# Editing a nanobody against a bacterial plasmid stabilization protein

The target is a bacterial plasmid stabilization protein.

Target sequence: MNIRLLEPAQTELDGAIEWYASQAPGLGQAFLLETLKTLKLISQFPNAWHPLSPTLRRCRLNRFPYSIIYSADESDLLVIAVAHQHRKPQYWKNRVQAR

Starting nanobody, numbered sequentially along the chain: QVQLVESGGGLVQAGDSLRLSCAASGRTSSIYSMAWFRQAPGKEREFVAAIIWSSGNTYYADSVRGRFTISKDNAKNTVNLRMNSLKSEDTAIYYCAASVGRDILRIFDPEGYDYWGQGTQVTVSS

Predicted starting complex, target first:
């Protein structure tokens, strides 16, 4: 499955890694590794996670207060957001164009 | 284009330290990350350490964490790998790599890197 991040999602991922890296040695890498593990789980079981809409789902990271907001089809996984749990609900909604 | 030249390899004894350097030249302003990989005889190339050029964030393989330190010198476009407490298991050809693509998801993966040096041999005896 081909994984892509929207630009705002990539910015969120980079920002989260930088923040955790500033908090403790190795914590930024731990966040990235957990993100990669979560993306692998999504790739293996794209329909197993909490639905947000007919096309969007949410999968929580196990050890961090973040979720991956994504859409997936048979060949592509698109990451819409790397969302902290305390952000406004659906703050990423405008990143997804109407069909 | 980016050219990478490694230096600093050699023969040392277990417990010794070495410092590898990788000088980047060419279109170095496009570099997103630089990394060290290594390949022992009969094994696949494995990730050692990486650094994001803009943020300075570093990443390490578990096998080298606490012993190796990656650092950068922006003025010289150089990445260094300080290797302390060397073990025989660290014997390998060490390769410098650079990525111009913003793809943090592949920071640990050789396929995430666009340019490679020719490698420098590190041999740890006894």
């Amino acid at each position: 499955m081909n994984i892509r991040l929207l630009e705002p999602a990539q910015t969120e991922l980079d920002g989260a890694i930088e923040w955790y890296a500033s908090q403790a040695p190795g914590l930024g890498q731990a966040f990235l590794l957990e993100t990669l593990k979560t993306l692998k789980l999504i790739s293996q079981f794209p329909n197993a996670w909490h639905p947000l809409s007919p096309t969007l789902r949410r999968c929580r990271l196990n050890r961090f207060p973040y979720s991956i907001i994504y859409s997936a089809d048979e060949s592509d996984l698109l990451v819409i957001a790397v969302a902290h749990q305390h952000r406004k609900p659906q703050y990423w909604k405008n990143r997804v164009q109407a069909r | 284009q980016v050219q990478l030249v490694e230096s600093g390899g050699g023969l040392v004894q277990a417990g010794d330290s070495l410092r590898l350097s990788c000088a980047a030249s060419g279109r170095t302003s496009s570099i997103y990350s630089m990394a060290w990989f290594r390949q022992a005889p009969g094994k696949e190339r494995e990730f050692v350490a990486a650094i994001i050029w803009s943020s300075g964030n570093t990443y390490y393989a578990d096998s080298v964490r606490g012993r190796f330190t990656i650092s950068k010198d922006n003025a010289k476009n150089t990445v260094n790998l300080r290797m302390n407490s060397l073990k025989s298991e660290d014997t390998a050809i060490y390769y410098c790599a650079a990525s111009v693509g913003r793809d943090i998801l592949r920071i640990f993966d050789p396929e995430g890197y666009d340019y490679w040096g020719q490698g420098t041999q590190v041999t740890v005896s006894s």

Every structure and outcome here is a computed prediction, not a measurement.

## Isoleucine 104 to threonine

Does changing the binder's isoleucine 104 to threonine leave binding unchanged?

Prediction: Yes, essentially unchanged. In CDR3, Ile104 rests against the target's Leu13 and Leu32. Threonine keeps the Leu32 contact, loses Leu13 and hydrogen-bonds to the target's Gln10 and Asp14. The polar gains may offset the lost nonpolar packing. The starting design remains the parent.

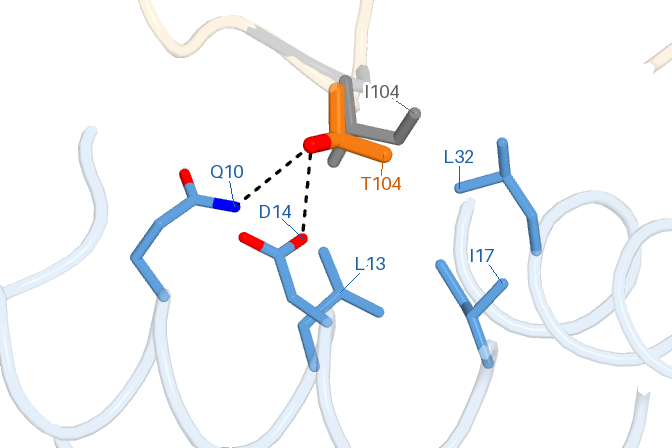
Isoleucine 104 to threonine near the target's Gln10, Leu13, Asp14 and Leu32, with the old side chain gray, the new one orange and target residues blue. These views use one predicted model apiece and draw its polar contacts as dashes; some don't hold up in repeat predictions, and the text doesn't count them.

## Asparagine 57 to valine

Is it correct to say that the asparagine 57 to valine mutant outperforms the parent in binding the target?

Prediction: Correct; it outperforms the parent. Asn57, in CDR2, only grazes the target's helical residues Ile17, Glu18 and Ala21, whereas valine settles against Glu18 and Ala21. A nonpolar side chain probably suits alanine's methyl group and glutamate's carbon stem better than an amide does. This mutant becomes the parent.

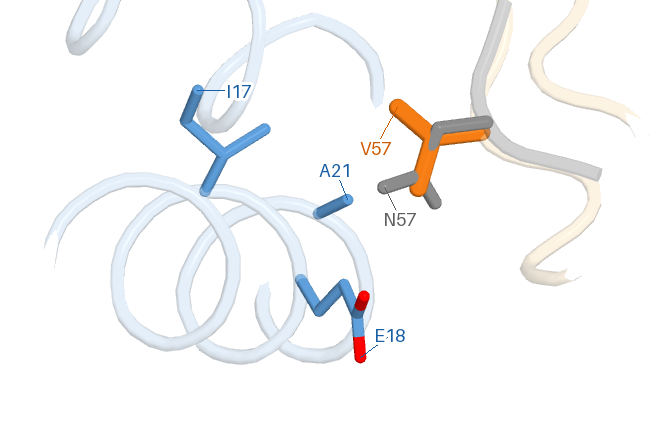
Asparagine 57 to valine, with the target's Ile17, Glu18 and Ala21.

## Phenylalanine 108 to isoleucine

Would you expect phenylalanine 108 to isoleucine to loosen the binder's hold on the target?

Prediction: Yes, it loosens greatly. The ring of Phe108, in CDR3, lies across the target's Gln29, Leu32, Leu33 and Leu36, a mostly nonpolar helical face. Isoleucine makes no lasting contact with the target. It is hydrophobic too, but seems to lack the reach and breadth to cover this patch. The parent keeps Phe108.

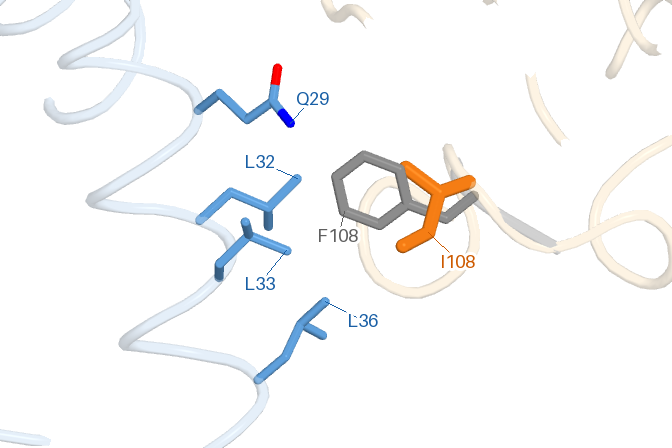
Phenylalanine 108 to isoleucine, with the target's Gln29, Leu32, Leu33 and Leu36.

## Leucine 105 to phenylalanine

Is the leucine 105 to phenylalanine mutant a weaker or stronger partner for the target?

Prediction: Weaker, it appears. Leu105, in CDR3, nestles among the target's Leu5, on a strand, and Leu36 and Leu39, on a helix. Phenylalanine retains these neighbours and adds the target's Leu13 and Leu32, so the contacts alone do not explain the decline. The bulky ring may fit the space awkwardly. The edit is dropped.

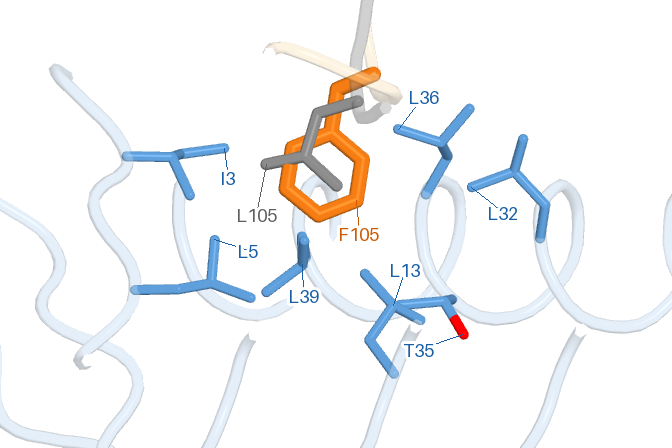
Leucine 105 to phenylalanine, with target residues including Leu5, Leu13, Leu32, Leu36 and Leu39.

## Phenylalanine 108 to alanine

Does phenylalanine 108 to alanine leave binding unchanged?

Prediction: No, binding falls sharply. Alanine holds none of the ring's contacts, and the binder shifts on the target. Its Val57 trades the target's Glu18 and Ala21 for Ile17 and Gly28, its Tyr59 leaves the target's Gln29, and its Tyr32 gains a hydrogen bond to the target's Asp14. Such widespread change suggests that the ring helps position the whole nanobody. The parent stays.

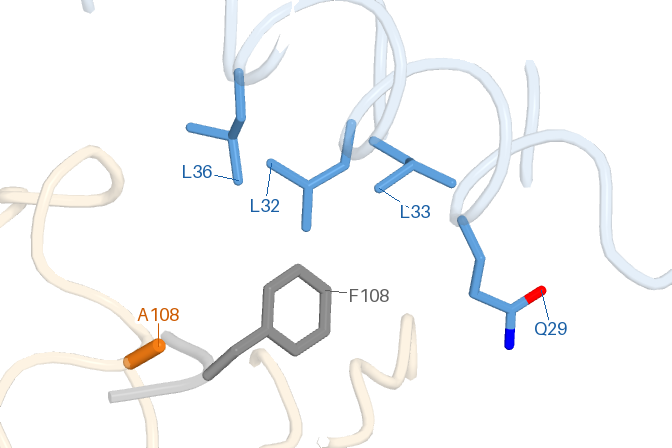
Phenylalanine 108 to alanine, with the target's Gln29, Leu32, Leu33 and Leu36.

## Valine 57 to isoleucine

Does the valine 57 to isoleucine mutant outperform the parent in binding the target?

Prediction: No; performance is on par. Isoleucine keeps valine's contacts with the target's Glu18 and Ala21 and also reaches Ile17, but the binder's nearby Ser55 loses touch with Glu18. Gain and loss may cancel, leaving either branched nonpolar residue suitable. Val57 is retained.

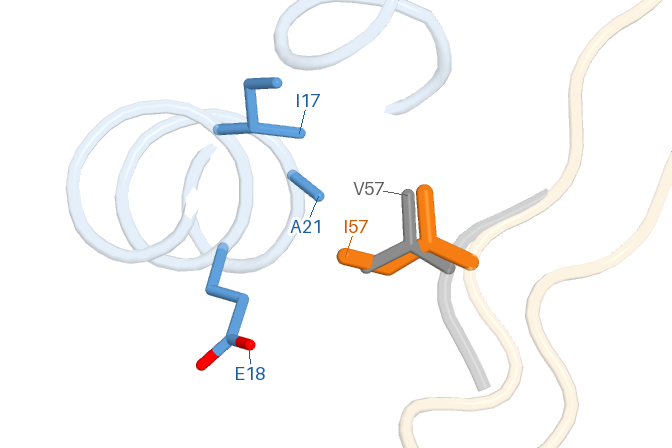
Valine 57 to isoleucine, with the target's Ile17, Glu18 and Ala21.

## Tyrosine 59 to serine

Would you expect tyrosine 59 to serine to loosen the binder's hold?

Prediction: Yes, considerably. Tyr59, in CDR2, leans on the target's Gln29 and Leu32, which the small serine only skims. The binder's Tyr60 also loses its backbone hydrogen bond to Gln29, and its Val57 swaps the target's Glu18 and Ala21 for Ile17. The binder's Tyr32 now touches and hydrogen-bonds to the target's Asp14, without making up the loss. Tyrosine may brace its neighbours as well as bind. The edit is discarded.

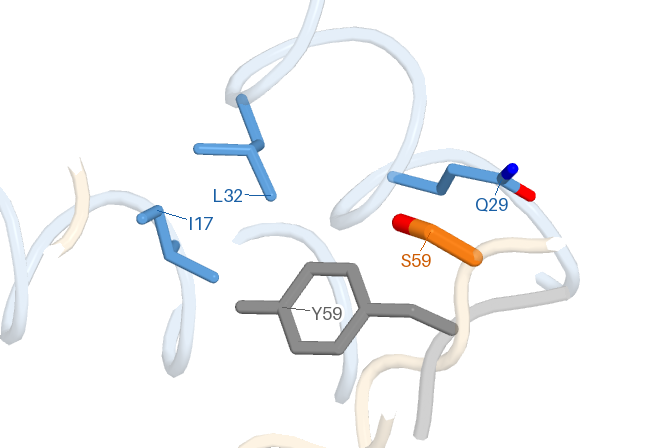
Tyrosine 59 to serine, with the target's Ile17, Gln29 and Leu32.

## Tyrosine 59 to histidine

Is the tyrosine 59 to histidine mutant a weaker or stronger partner?

Prediction: Much weaker, it appears. Histidine keeps tyrosine's contacts with the target's Gln29 and Leu32 and adds Leu33. Yet the binder's Tyr32, Val57 and Tyr60 change their contacts just as they do with serine, including the lost backbone hydrogen bond. A smaller, more polar ring apparently cannot preserve the arrangement that tyrosine supports. The parent keeps Tyr59.

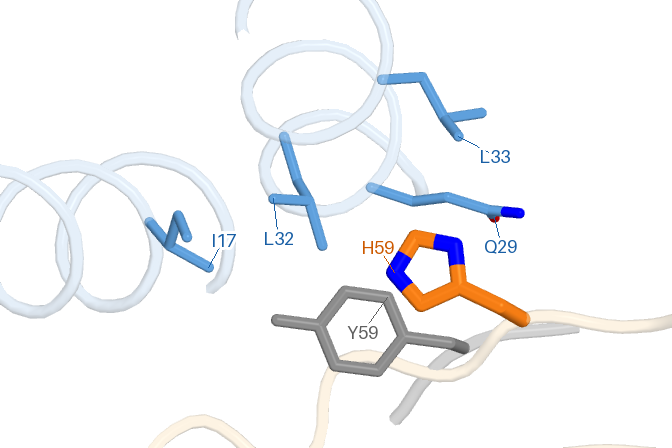
Tyrosine 59 to histidine, with the target's Ile17, Gln29, Leu32 and Leu33.

## Phenylalanine 108 to threonine

Does phenylalanine 108 to threonine leave binding unchanged?

Prediction: No, binding drops steeply. Threonine finds no stable contact where the ring covers the target's Gln29 and neighbouring leucines, and the binder's Val57 loses the target's Glu18. Since isoleucine and alanine also fare badly, missing bulk is a likelier cause than threonine's polarity. The parent is unchanged.

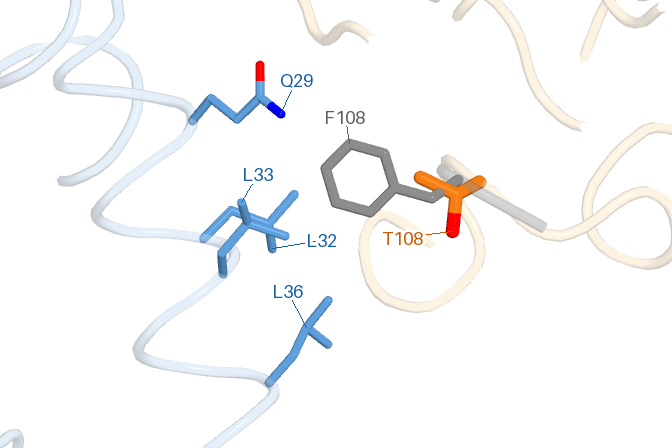
Phenylalanine 108 to threonine, with the target's Gln29, Leu32, Leu33 and Leu36.

## Isoleucine 107 to methionine

Is it correct to say that the isoleucine 107 to methionine mutant binds better than the parent?

Prediction: Incorrect; it underperforms. Ile107, in CDR3, only brushes the target's Leu32, while the longer methionine lies against it. The binder's Ile104 also gains the target's Ile17, but its Phe108 loses the target's Gln29. Disturbing that ring, or introducing a more flexible side chain, may cost more than the new packing returns. Ile107 stays.

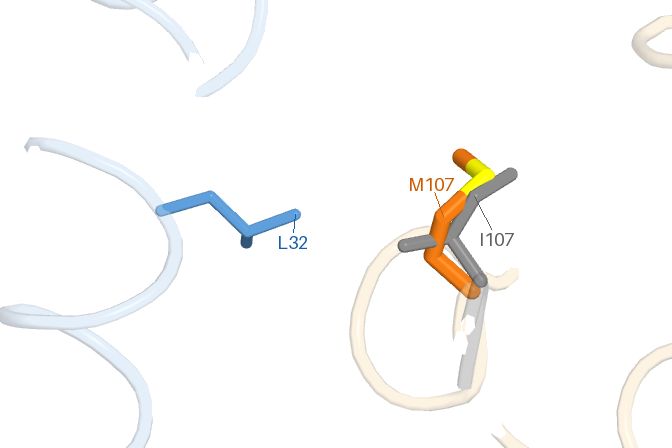
Isoleucine 107 to methionine, with the target's Leu32.

## Threonine 58 to serine

Would you expect threonine 58 to serine to loosen the binder's hold?

Prediction: No, the hold is about the same. Position 58, in CDR2, has only glancing contact with the target's Gln29 before and after the edit. Threonine's extra methyl group seems to contribute little to the interface. The parent is kept.

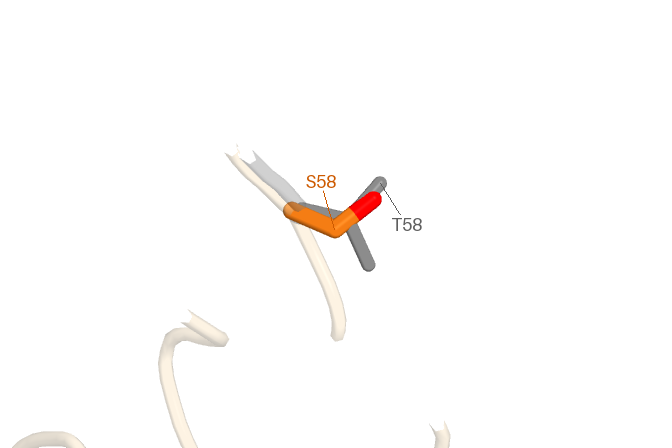
Threonine 58 to serine, with no target residue near enough to draw.

## Threonine 58 to glutamine

Is the threonine 58 to glutamine mutant a weaker or stronger partner?

Prediction: Apparently neither. Glutamine is longer and offers an amide for hydrogen bonding, yet it too remains at the fringe of the target's Gln29. This side chain probably has little to engage, although both its neighbours in the binder matter. Thr58 is retained.

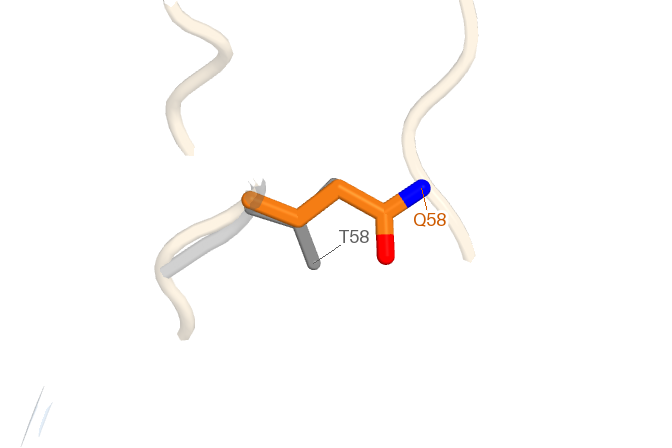
Threonine 58 to glutamine, with no target residue near enough to draw.

## Phenylalanine 108 to leucine

Does phenylalanine 108 to leucine leave binding unchanged?

Prediction: No, binding goes down, though less than with isoleucine, alanine or threonine. Of the patch the ring covers, leucine keeps only a faint touch on the target's Leu33. A new hydrogen bond from the binder's Arg102 to the target's Thr11 does not restore the balance. Leucine seems a poor substitute for a broad, flat ring. The edit is set aside.

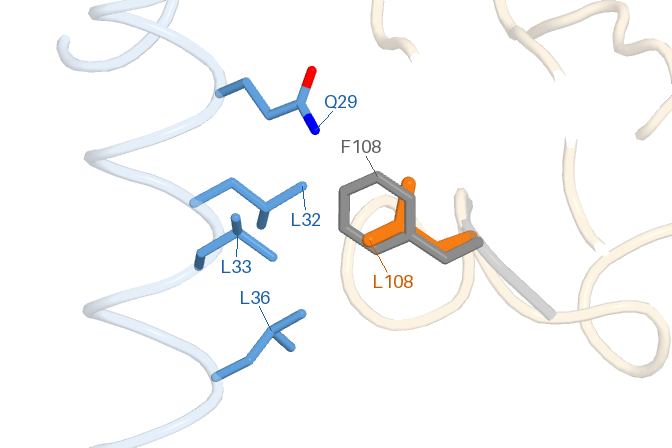
Phenylalanine 108 to leucine, with the target's Gln29, Leu32, Leu33 and Leu36.

## Leucine 105 to isoleucine

Does the leucine 105 to isoleucine mutant outperform the parent in binding the target?

Prediction: Yes, it outperforms the parent. Isoleucine keeps the target's Leu5 and Leu36 but exchanges helical Leu39 for Ile3, on a strand. Hydrogen bonds also appear from the binder's Arg106 to the target's Ile3 backbone, its Arg102 to the target's Thr11, and its Tyr32 to the target's Asp14.

Branching closer to the backbone may seat CDR3 better against the strand without the bulk of phenylalanine. The Thr11 and Asp14 bonds also occur in weaker mutants, so neither guarantees a gain. This mutant, carrying Val57 and Ile105, becomes the parent.

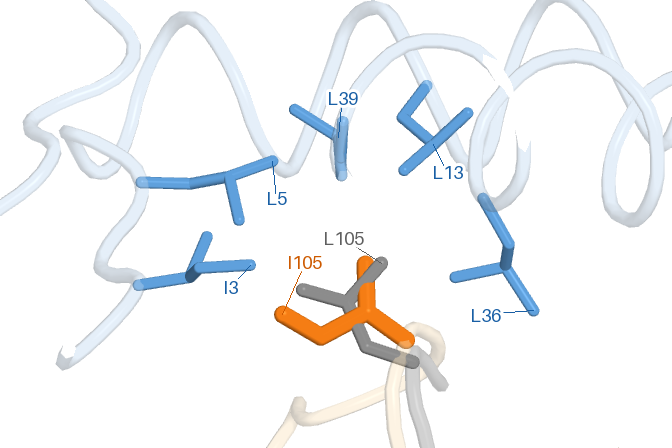
Leucine 105 to isoleucine, with the target's Ile3, Leu5, Leu13, Leu36 and Leu39.

## Phenylalanine 108 to leucine, alongside Ile105

With Ile105 in the parent, would you expect phenylalanine 108 to leucine to loosen the binder's hold?

Prediction: Yes, and by a wide margin. Leucine again loses the target's Gln29, Leu32 and Leu36 and only grazes Leu33. The drop is larger than in the earlier parent, which these contacts do not explain. Ile105 does not appear to make the ring dispensable, and Phe108 stays.

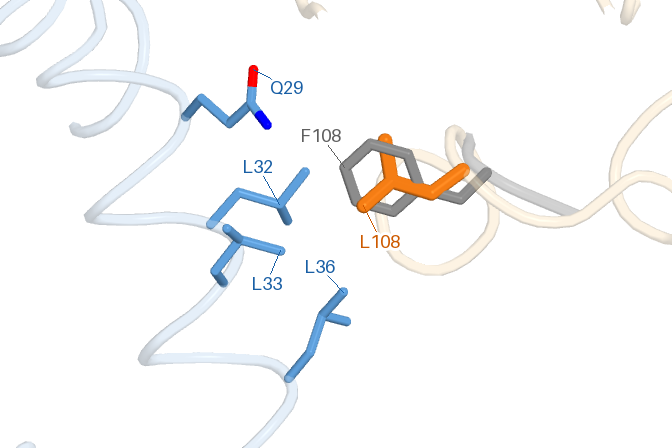
Phenylalanine 108 to leucine, with the target's Gln29, Leu32, Leu33 and Leu36.

## Arginine 106 to threonine

Is the arginine 106 to threonine mutant a weaker or stronger partner?

Prediction: Weaker, it appears. Arg106, in CDR3, hydrogen-bonds to the backbone of the target's Ile3, whereas threonine has no persistent contact with the target. Its hydroxyl can form hydrogen bonds, but the side chain is probably too short to reach the strand. The parent keeps Arg106.

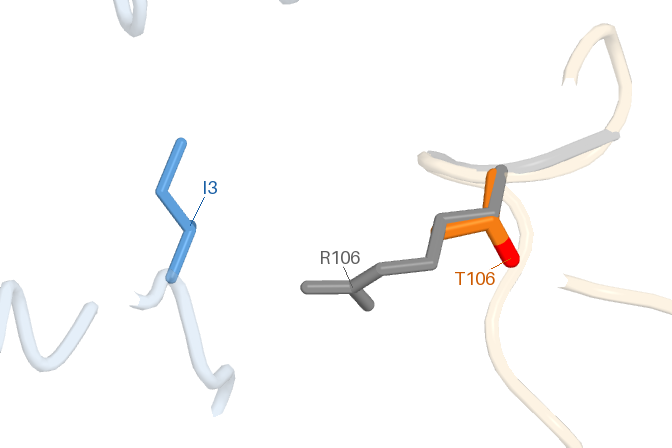
Arginine 106 to threonine, with the target's Ile3.

## Arginine 106 to isoleucine

Does arginine 106 to isoleucine leave binding unchanged?

Prediction: No, binding falls a long way. Isoleucine's side chain cannot replace the hydrogen bond to the target's Ile3 backbone, and it finds no firm contact of its own. The binder's Ile104 gains the target's Ile17, to little avail. The contacts do not show why this is worse than threonine, though an unburied nonpolar group could add a cost. The edit is dropped.

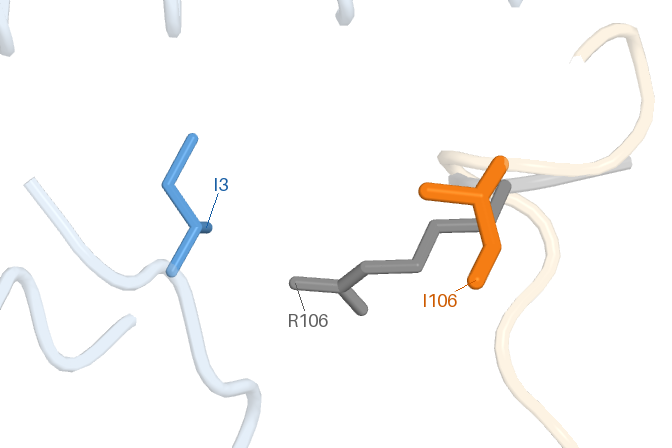
Arginine 106 to isoleucine, with the target's Ile3.

## The final design

The best design carries asparagine 57 to valine and leucine 105 to isoleucine. It is predicted to bind better than the starting nanobody, and its interface is modelled with confidence.

Final sequence: QVQLVESGGGLVQAGDSLRLSCAASGRTSSIYSMAWFRQAPGKEREFVAAIIWSSGVTYYADSVRGRFTISKDNAKNTVNLRMNSLKSEDTAIYYCAASVGRDIIRIFDPEGYDYWGQGTQVTVSS

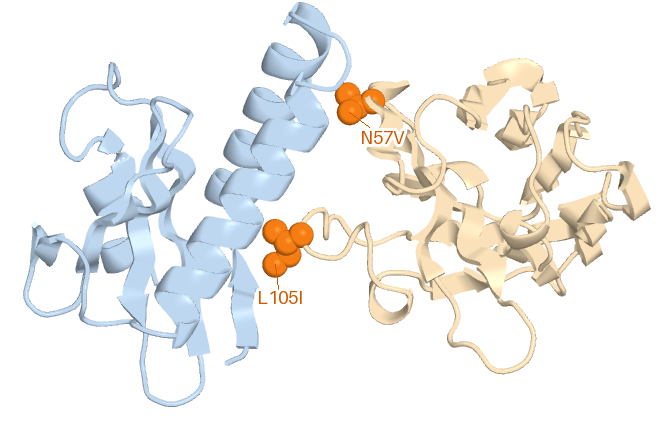
The final complex, with the target pale blue, the binder pale orange and the edited side chains, Val57 and Ile105, as orange spheres.

## What this target wants from a binder

The predictions favor large aromatic side chains against the helical face around the target's Gln29 and Leu32. The binder's Phe108 and Tyr59 supply them, and every replacement tried at either position lowers predicted binding.

Nearby, they favor compact, branched nonpolar residues: isoleucine at binder position 105, facing the target's Ile3, Leu5 and Leu36, and valine or isoleucine at 57, facing the target's Glu18 and Ala21. Binder position 106 does best with arginine, a long hydrogen-bond donor that reaches the target's Ile3 backbone.

The binder's Arg102 forms salt bridges with the target's Glu7 and Asp14, while its framework residues Tyr60 and Arg65 hydrogen-bond to the target's Gln29. No edit tests these residues directly. There is some freedom at binder position 58, which accepts serine or glutamine, and at 104, which accepts threonine.

The predictions argue against shrinking the rings at 59 and 108, shortening Arg106, or installing phenylalanine at 105 or methionine at 107. Those last two edits add contacts yet weaken predicted binding, so fit appears to matter more than how much of the target a side chain touches.